The target is a CARD domain-containing protein from Percomorphaceae, a large group of fishes. CARD domains are small helical modules that pair with other proteins. The binder is an antibody Fv with a heavy chain (HC) and a light chain (LC), each numbered sequentially from its own first residue. Everything here, shapes and outcomes alike, is computed: the structures are predicted and judged at the binding interface, and nothing is measured.

Target: MLFSVRSQFVDAVSDPVLNKMLDQLLQQDIINDEEKDSVATKTKADKARTLIDMVRKKGARASSDVIKLIRKLDVHLSEKLHLS

Starting design: VH: QVQLQQSGPELVRPGASVKISCKASGYTLTGFSMNWVKQRPGQGLEWIGWILPYNDYAKYNEKFKGKATLTVDKSSSTAFMQLSSLTSEDSAVYFCATGRLRGKAYWGQGTTVTVSS VL: DIVMTQAAFSNPVTLGTSASISCRSSKSLLLSGGINLLYWYLQRPGQSPQLLIYRASNRASGVPDRFSGSGSGTDFALRISRVEAEDVGVYYCGQSLNGTRTFGTGTKLELK

This is the structural model for those sequences.
């Protein structure tokens, strides 16, 4: 699912939402400190690409958790990406 | 079960280089960051750097830039640290340790490097 | 650089009593959302370090509930209730703010 929306996610996500996602993913133990730092220091487009690709490589459970997080943090983005 | 197995002890001369290995088993290497930590005899812990096996991105303690080089071989599930231009100050035990994931972090058994003067 | 400060020794403890180890950071470790990037490790004699507490107050998997972490910002503590002989060793606090790590100098827990 995240692969199919990758381009749209990168284009549409805001930097504030990305930063909230990183903090929540750290809090939920989905990413660790090193992973957060490697993403957080990038520009918005690179940050979004790196985050989504990192999550996809972690597997389907992590991808599902990120989809839930998008729905929670940004309803408009969730609707634009057609995330149920 | 997750294990980090480090290469054996090294006795080296000043000015030489050494490459320490850290073989991961029982988990997917790309799922964890890998940290390297130095401990001199009777001293505390000193962070050297970490590497993300996923994309080979590494970050170093400034003190160890030029001294340590971190790499990963995904095909053998092995992380490496090369130490160059060795001096007696580099005599220490070196640990590899995974970053934390799901409340767990794993440490290798340590590799002793002795730089004989 | 963020400096982590610990006393070199705790007060010696009697088995079955509690101990407390303090750690102070030169900068706040508190992120938004209430997350403190502070960790506790134990190194028993002759062993590798092990993670005890992550993000100030969360016990690592397999760590007994007699270990608890507290504090926020710059001041943190590790409490060990009902100290056992296996708890002897050096306790390090560590921080991971801004992707770098520094450790405290370690606090040695000794039995009376």
């Amino acid at each position: 699912m995240l692969f199919s929306v990758r381009s749209q996610f990168v284009d549409a996500v805001s930097d504030p939402v990305l930063n909230k996602m990183l903090d929540q993913l750290l809090q939920q133990d989905i990413i660790n400190d090193e992973e957060k730092d490697s993403v957080a220091t990038k520009t918005k487009a690179d940050k979004a690409r790196t985050l989504i690709d990192m999550v996809r490589k972690k597997g389907a459970r992590a991808s599902s958790d990120v989809i839930k997080l998008i729905r929670k943090l940004d309803v408009h983005l969730s609707e634009k990406l057609h995330l149920s | 079960q997750v294990q980090l197995q480090q290469s054996g002890p090294e006795l080296v001369r000043p000015g030489a280089s050494v490459k320490i290995s850290c073989k991961a088993s029982g988990y997917t290497l790309t799922g964890f960051s890998m940290n390297w930590v130095k401990q001199r005899p009777g001293q505390g812990l000193e962070w050297i750097g970490w590497i993300l096996p996923y994309n080979d991105y590494a970050k170093y303690n400034e003190k160890f830039k030029g001294k340590a080089t971190l790499t990963v071989d995904k095909s053998s599930s092995t992380a490496f640290m090369q130490l160059s231009s060795l001096t007696s100050e580099d005599s220490a035990v070196y640990f590899c340790a995974t970053g934390r994931l799901r409340g767990k972090a794993y440490w290798g058994q340590g590799t002793t490097v002795t730089v004989s003067s | 650089d963020i400096v982590m400060t610990q006393a070199a020794f705790s007060n010696p403890v009697t088995l079955g009593t509690s101990a407390s180890i303090s750690c102070r950071s030169s900068k706040s470790l508190l992120l938004s959302g209430g997350i403190n990037l502070l960790y506790w490790y134990l190194q028993r004699p002759g062993q590798s370090p092990q993670l005890l507490i992550y993000r100030a107050s969360n016990r690592a998997s397999g760590v007994p509930d007699r270990f608890s972490g507290s504090g926020s910002g710059t001041d943190f503590a590790l409490r060990i209730s009902r100290v056992e002989a296996e708890d002897v060793g050096v306790y390090y606090c560590g921080q991971s703010l801004n992707g770098t790590r520094t450790f405290g100098t370690g606090t040695k827990l000794e039995l009376k």

How does this starting design sit? In the model, both chains share a strongly charged surface. On the heavy chain, W50 lies against target E34 and D37, L52 against E35, Y54 against K57 and Y57 against S38. S33 and N35 hydrogen-bond to E34, K59 forms a salt bridge with D37, and R100 reaches D29 and D33. On the light chain, I35 covers target Q27, S32 hydrogen-bonds to D23, Y39 and S96 to D33, and Y54 to D29. R55 holds D29 and the backbone of L26 and Q27, while R101 pairs with E34. This is our first reference; an edit joins it only when the prediction improves.

Take HC W50N, in the second heavy-chain loop. Tag this design with one of: better, worse, tie.

Result: Worse, and predicted to be far worse, so the reference stands. W50 lies across target E34 and D37. N50 has no reliably modelled position, so its new contacts can't be read. A likely reason is size: asparagine is small and polar, and can't cover what a broad aromatic ring covers.

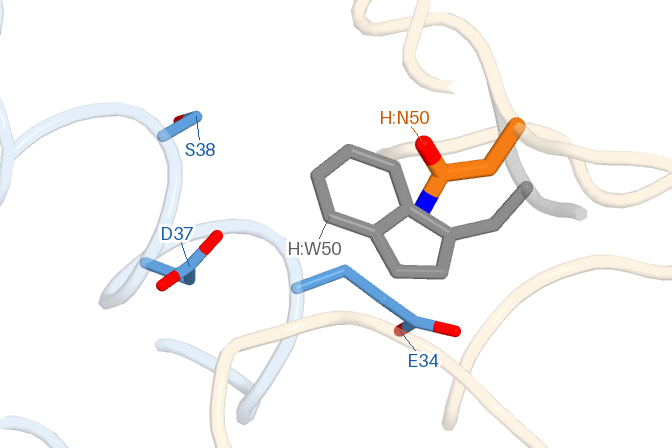
HC W50N beside target residues E34, D37 and S38, with the old side chain gray, the new one orange and the target blue. Here and below, any dashes link polar atoms that lie close in one sampled model; the text counts only contacts that most of the models share.

Now three edits at once: HC Y57K + HC R100Q + LC I35L. Rank this design against the reference: which binds the target more strongly?

Result: The reference is predicted to bind more strongly. HC Y57 rests on target S38, HC R100 pairs with D29 and D33, and LC I35 covers Q27. None of the three replacements is placed with confidence. Glutamine does give up arginine's positive charge beside two acids, which may contribute, but the edits came together and none can be blamed alone.

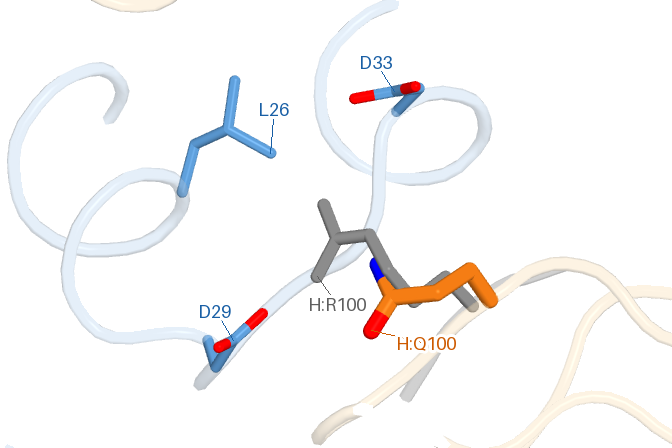
HC R100Q beside target residues L26, D29 and D33.

Next is HC G103H, in the third heavy-chain loop. True or false: this edit would boost the binder's affinity for the target.

Result: False; predicted affinity stays about level, and the reference is kept. G103 only grazes target D29, whereas H103 hydrogen-bonds to it and rests against it. Elsewhere, HC L52 lets go of E35 and HC R100 loses its salt bridge with D33, while LC I35 gains L26. Perhaps the gains and losses cancel.

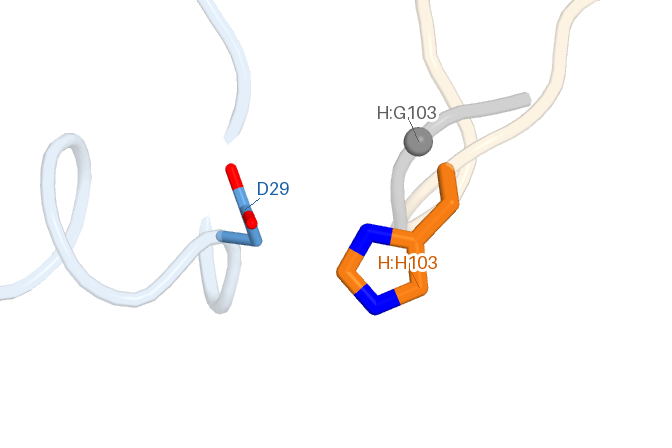
HC G103H beside target residue D29.

Consider HC S33R + LC S32F + LC N98D. May I ask whether this design should bind the target worse than the reference?

Result: Yes, far worse, by prediction, and the reference is unchanged. HC S33 hydrogen-bonds to target N32 and E34, LC S32 hydrogen-bonds to D23, and LC N98 sits at the edge of D37. The model can't settle any of the new side chains. Two small serines become bulky residues, which may not fit, but the trio can't be separated.

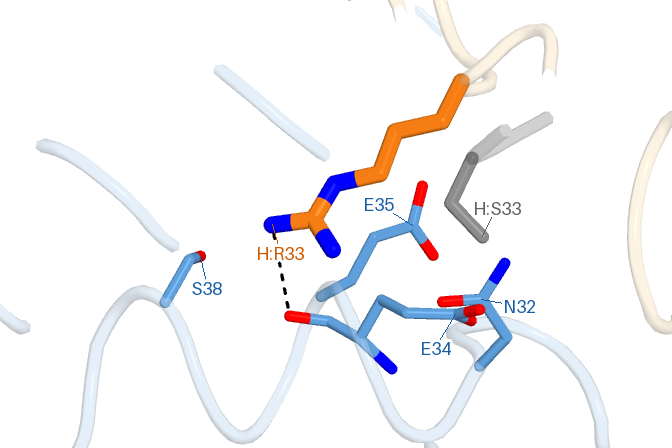
HC S33R beside target residues N32, E34, E35 and S38.

Another trio: HC L52W + LC L31Q + LC Y54V. Better, worse or tie?

Result: Worse, the prediction says, so none of these edits is kept. HC W52 leaves target E35 and lies on S38, T50 and M54 instead. LC Q31 finds no lasting partner, and LC V54 loses the hydrogen bond to D29. Nearby, HC W50 comes off D37 and HC R100 loses N32 and D33, though G31, F32 and S33 of the heavy chain gain contacts. Valine can't replace tyrosine's polar hydroxyl, which may be part of the cost; the three effects remain tangled.

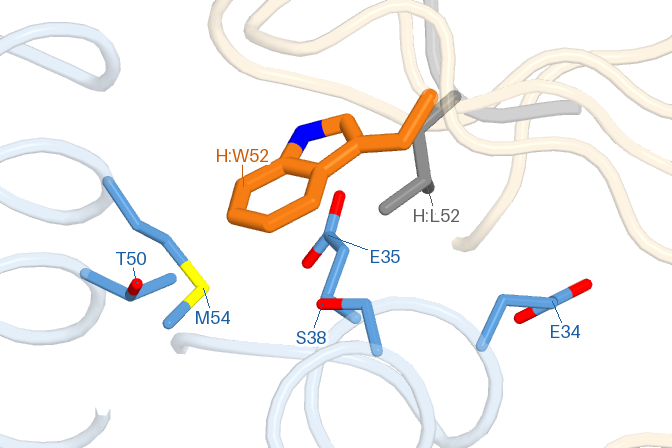
HC L52W beside target residues E34, E35, S38, T50 and M54.

Back to the second heavy-chain loop with HC W50S. Which binds the target more strongly, this design or the reference?

Result: The reference, by a wide predicted margin. W50 still covers target E34 and D37 there, while S50 has no trustworthy placement. Serine, like asparagine, is small and polar, so the same inference applies: this spot seems to need the tryptophan's large aromatic surface.

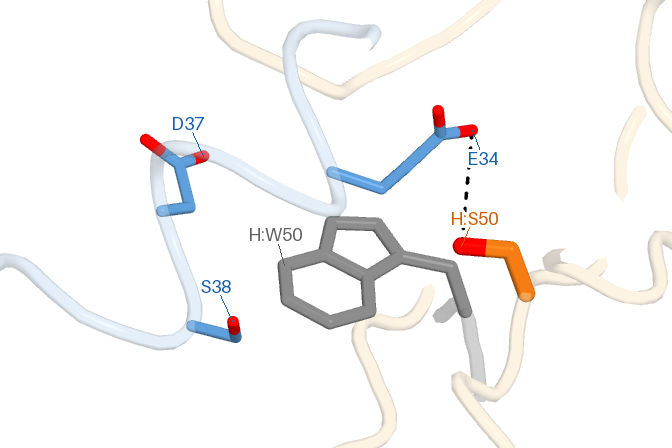
HC W50S beside target residues E34, D37 and S38.

Turn to the first light-chain loop and LC I35R. True or false: affinity for the target goes up with this edit.

Result: False; affinity is predicted to go down, and I35 stays. The isoleucine rests against target Q27. The arginine's position is uncertain in the model, so no new partner can be named. Putting a long charged chain where a compact greasy one sat is a plausible cause.

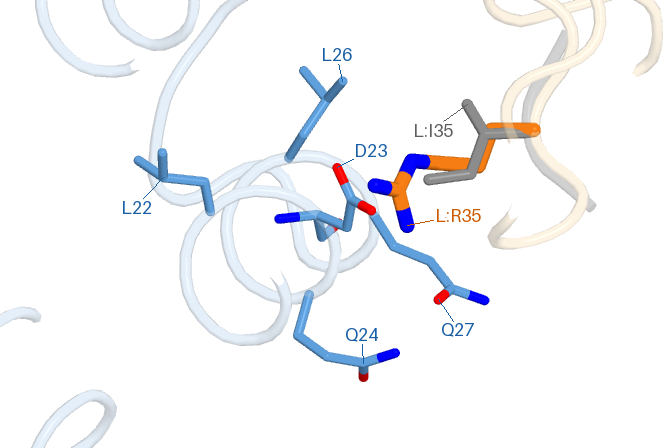
LC I35R, laid onto the earlier design's pose, beside target residues L22, D23, Q24, L26 and Q27.

Now HC Y57D, at the end of the second heavy-chain loop. Should we expect this design to bind the target worse than the reference?

Result: No, it is predicted to bind better, and D57 enters the reference. Y57 merely rests on target S38; D57 hydrogen-bonds to S38 and forms a salt bridge with K42. HC W50 also reaches S38. HC K59 loses its salt bridge with D37, but LC R101 picks one up. The simplest inference is charge: an acid suits a spot beside a lysine.

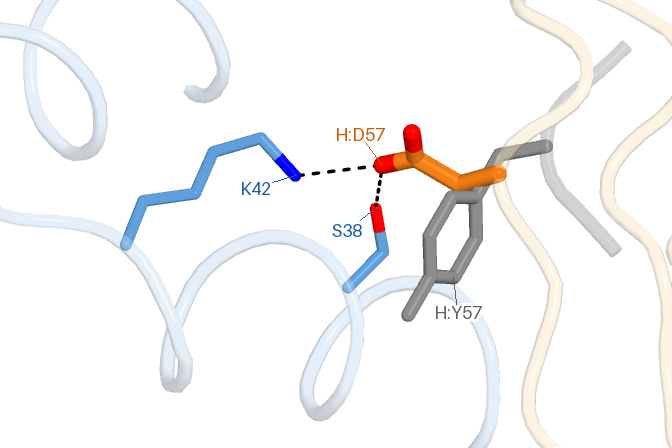
HC Y57D beside target residues S38 and K42.

With D57 in place, try HC G31A + HC Y54F + LC L31E. How would you tag this one: better, worse or tie?

Result: Better, as predicted, and all three edits are carried forward. HC G31 has no steady contact, while A31 rests on target K58 and hydrogen-bonds to it through its backbone. HC F54 keeps Y54's hold on M54 and K57 and adds D53. LC L31 only skims the surface, whereas E31 forms a salt bridge with K36, despite lying near the like-charged D23. HC K59 regains D37, though HC L52 loses E35. Opposite charges at K36 may help, but the credit can't be divided among the three.

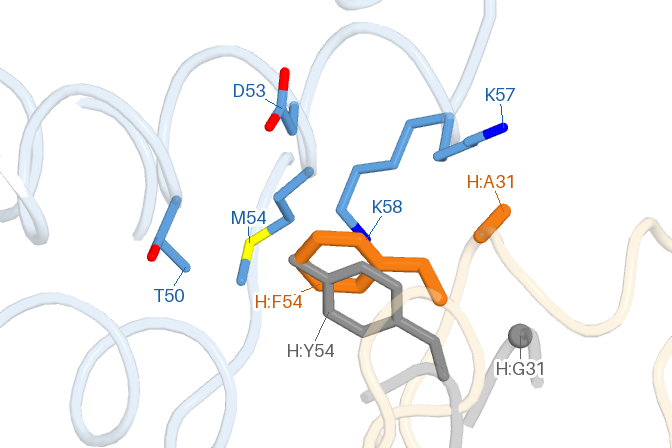
HC Y54F and HC G31A beside target residues T50, D53, M54, K57 and K58.

The next edit is HC F32V, in the first heavy-chain loop. Rank it against the reference: which is the stronger binder?

Result: The variant appears stronger in the prediction, and V32 joins the reference. Yet F32 only brushes target E35 and K58, and V32 does little more, adding a light touch on N32. HC R100 regains a backbone hydrogen bond to N32, while HC A31 stops resting on K58 and LC R55 loses its salt bridge with D29. These contacts don't explain the gain.

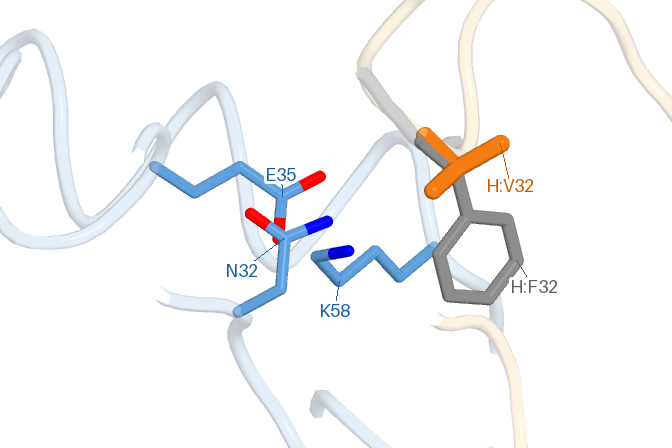
HC F32V beside target residues N32, E35 and K58.

One position along is HC A31V. True or false: this edit would raise the binder's affinity.

Result: False; affinity is predicted to stay about level, so A31 remains. Both residues hydrogen-bond to target K58 through the backbone. V31 also lies against K58, as a larger greasy side chain might, but that extra contact brings no clear predicted benefit.

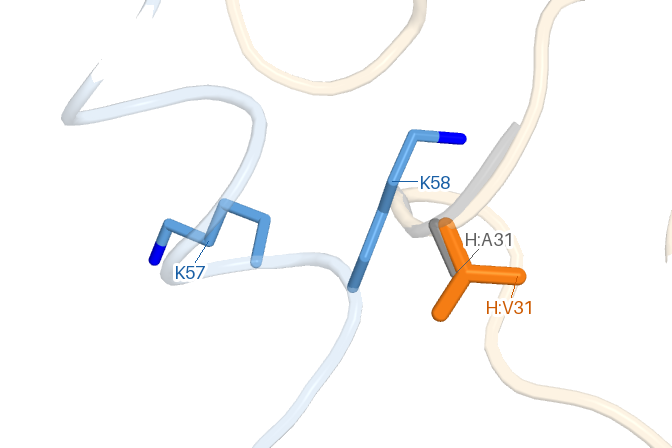
HC A31V beside target residues K57 and K58.

What about HC R100A, in the third heavy-chain loop? Is this design likely to bind the target worse than the reference?

Result: No, about the same, according to the prediction; R100 is retained. The arginine forms salt bridges with target D29 and D33, and alanine, having no charge, forms neither. Its backbone hydrogen bond to N32 survives. HC L101 now rests on I30, I31 and N32, which may make up for the loss, although HC G103 and LC R55 each drop a hydrogen bond.

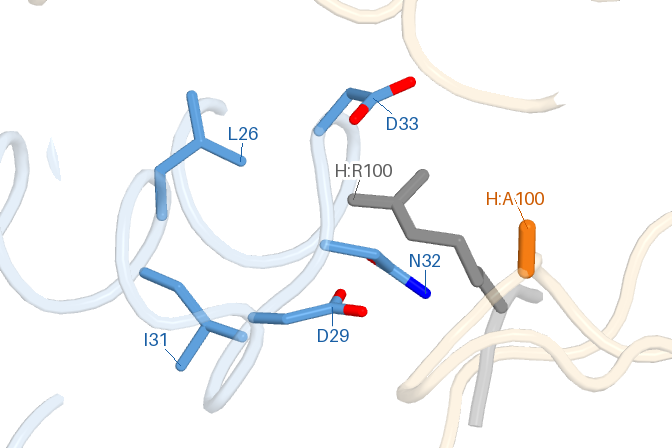
HC R100A beside target residues L26, D29, I31, N32 and D33.

Consider LC Y39I, in the first light-chain loop. Does it earn better, worse or tie?

Result: Tie, by prediction, and Y39 stays. The tyrosine hydrogen-bonds to target D33 and rests on it; isoleucine, with no polar group to offer, just grazes it. LC L37 also comes away from D33. In exchange, LC Y54 recovers its hydrogen bond to D29 and lies against it, which perhaps balances the account.

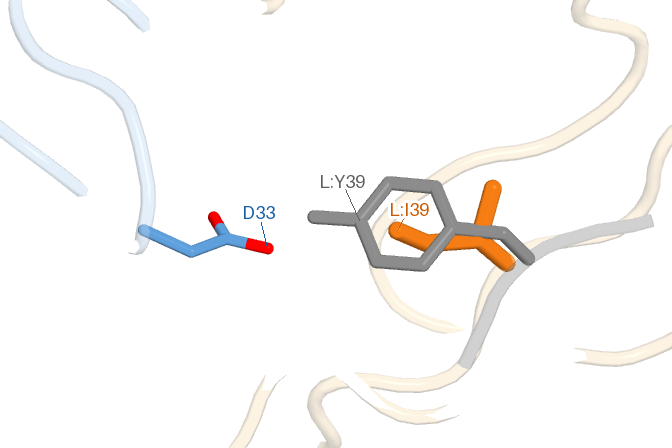
LC Y39I beside target residue D33.

Three edits again: HC K59N + LC Y39E + LC R55G. Does this design or the reference bind the target more strongly?

Result: Neither; they look about equivalent in the prediction, and the reference is kept. HC N59 drops the salt bridge with target D37, LC E39 puts a negative charge near D33, and LC G55 gives up the side-chain hydrogen bonds to the backbone of L26 and Q27. The one gain is LC Y54 resting on D29. On contacts alone we would expect a loss, so the tie is unexplained.

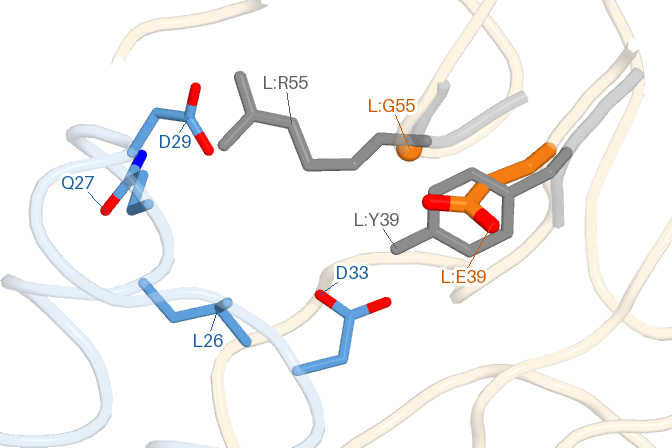
LC R55G and LC Y39E beside target residues L26, Q27, D29 and D33.

Now HC T30P + LC R55G + LC S96D. True or false: together these edits strengthen binding to the target.

Result: False; predicted affinity holds roughly level, and nothing changes in the reference. HC P30 rests on target K57, which T30 only skims. LC G55 again loses L26 and Q27. LC D96 still lies against D33 but trades a hydrogen bond for a nearby like charge, with E34 close too. That repulsion might be expected to hurt, yet no net cost appears, and the trio hides any individual effect.

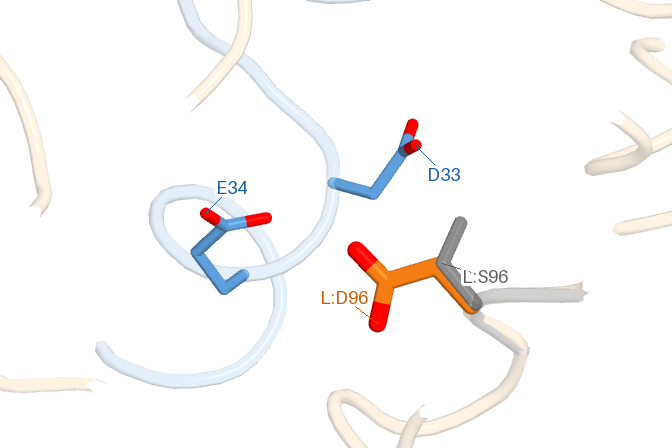
LC S96D beside target residues D33 and E34.

Return to the third heavy-chain loop with HC R100D. Would you expect weaker binding than the reference gives?

Result: No, the prediction puts it about level, and R100 stays. The edit reverses the charge, placing D100 near target D29, though the backbone hydrogen bond to N32 persists. LC Y39 releases D33. Meanwhile HC R102 forms a salt bridge with D65 and a backbone hydrogen bond to D29, so a neighboring positive charge may compensate.

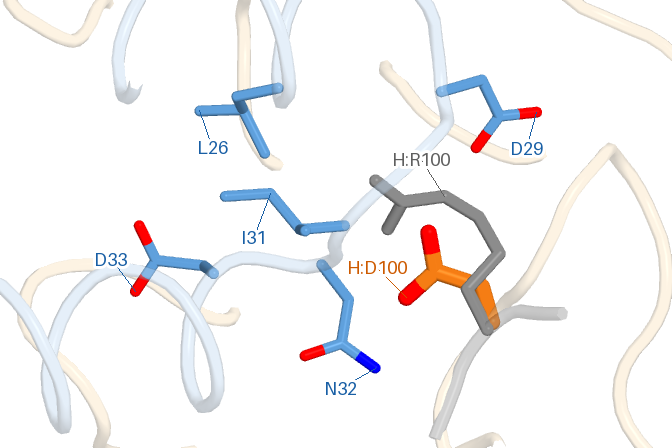
HC R100D beside target residues L26, D29, I31, N32 and D33.

Consider HC T30E, in the first heavy-chain loop. Tag it better, worse or tie.

Result: Tie, or close to it, in the prediction, so T30 is kept. The threonine barely meets target K57; the glutamate rests on it and forms a salt bridge. The charges match well, yet this added contact doesn't lift the predicted outcome.

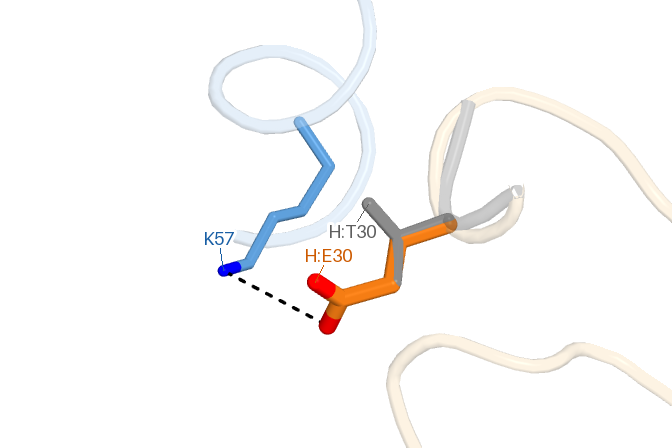
HC T30E beside target residue K57.

So where does the reference end up? It carries HC G31A + HC F32V + HC Y54F + HC Y57D + LC L31E, and is predicted to be far better than the starting design.

Best design: VH: QVQLQQSGPELVRPGASVKISCKASGYTLTAVSMNWVKQRPGQGLEWIGWILPFNDDAKYNEKFKGKATLTVDKSSSTAFMQLSSLTSEDSAVYFCATGRLRGKAYWGQGTTVTVSS VL: DIVMTQAAFSNPVTLGTSASISCRSSKSLLESGGINLLYWYLQRPGQSPQLLIYRASNRASGVPDRFSGSGSGTDFALRISRVEAEDVGVYYCGQSLNGTRTFGTGTKLELK

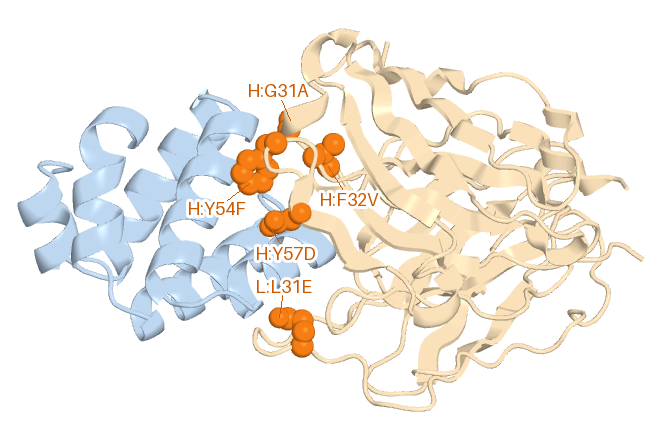
The whole complex, with the target pale blue, the binder pale orange and the side chains that differ from the start shown as orange spheres.

What, then, does this target want from a binder? The predictions favor a large aromatic at HC 50, over target E34 and S38: both small polar replacements are far worse. They favor an acid at HC 57, facing S38 and K42; lysine there appears only in a losing trio. At LC 35 they favor a compact greasy side chain near L26 and Q27, and disfavor arginine.

Other preferences are less certain. Alanine at HC 31, phenylalanine at HC 54 and glutamate at LC 31, near K36, arrive together in one improvement, so their shares are unknown. Valine beats phenylalanine at HC 32, for reasons the contacts don't show. Small serines at HC 33 and LC 32 look safer than bulky replacements, but that rests on a single combined design.

Some positions look forgiving. HC R100 can become alanine or aspartate in the improved design with little predicted change, and LC Y39 can become isoleucine. An extra contact isn't always an extra gain either, as HC T30E and HC A31V suggest. The predictions favor keeping the tryptophan, matching acids to lysines where that has paid off, and avoiding small polar residues at HC 50 or a charge at LC 35.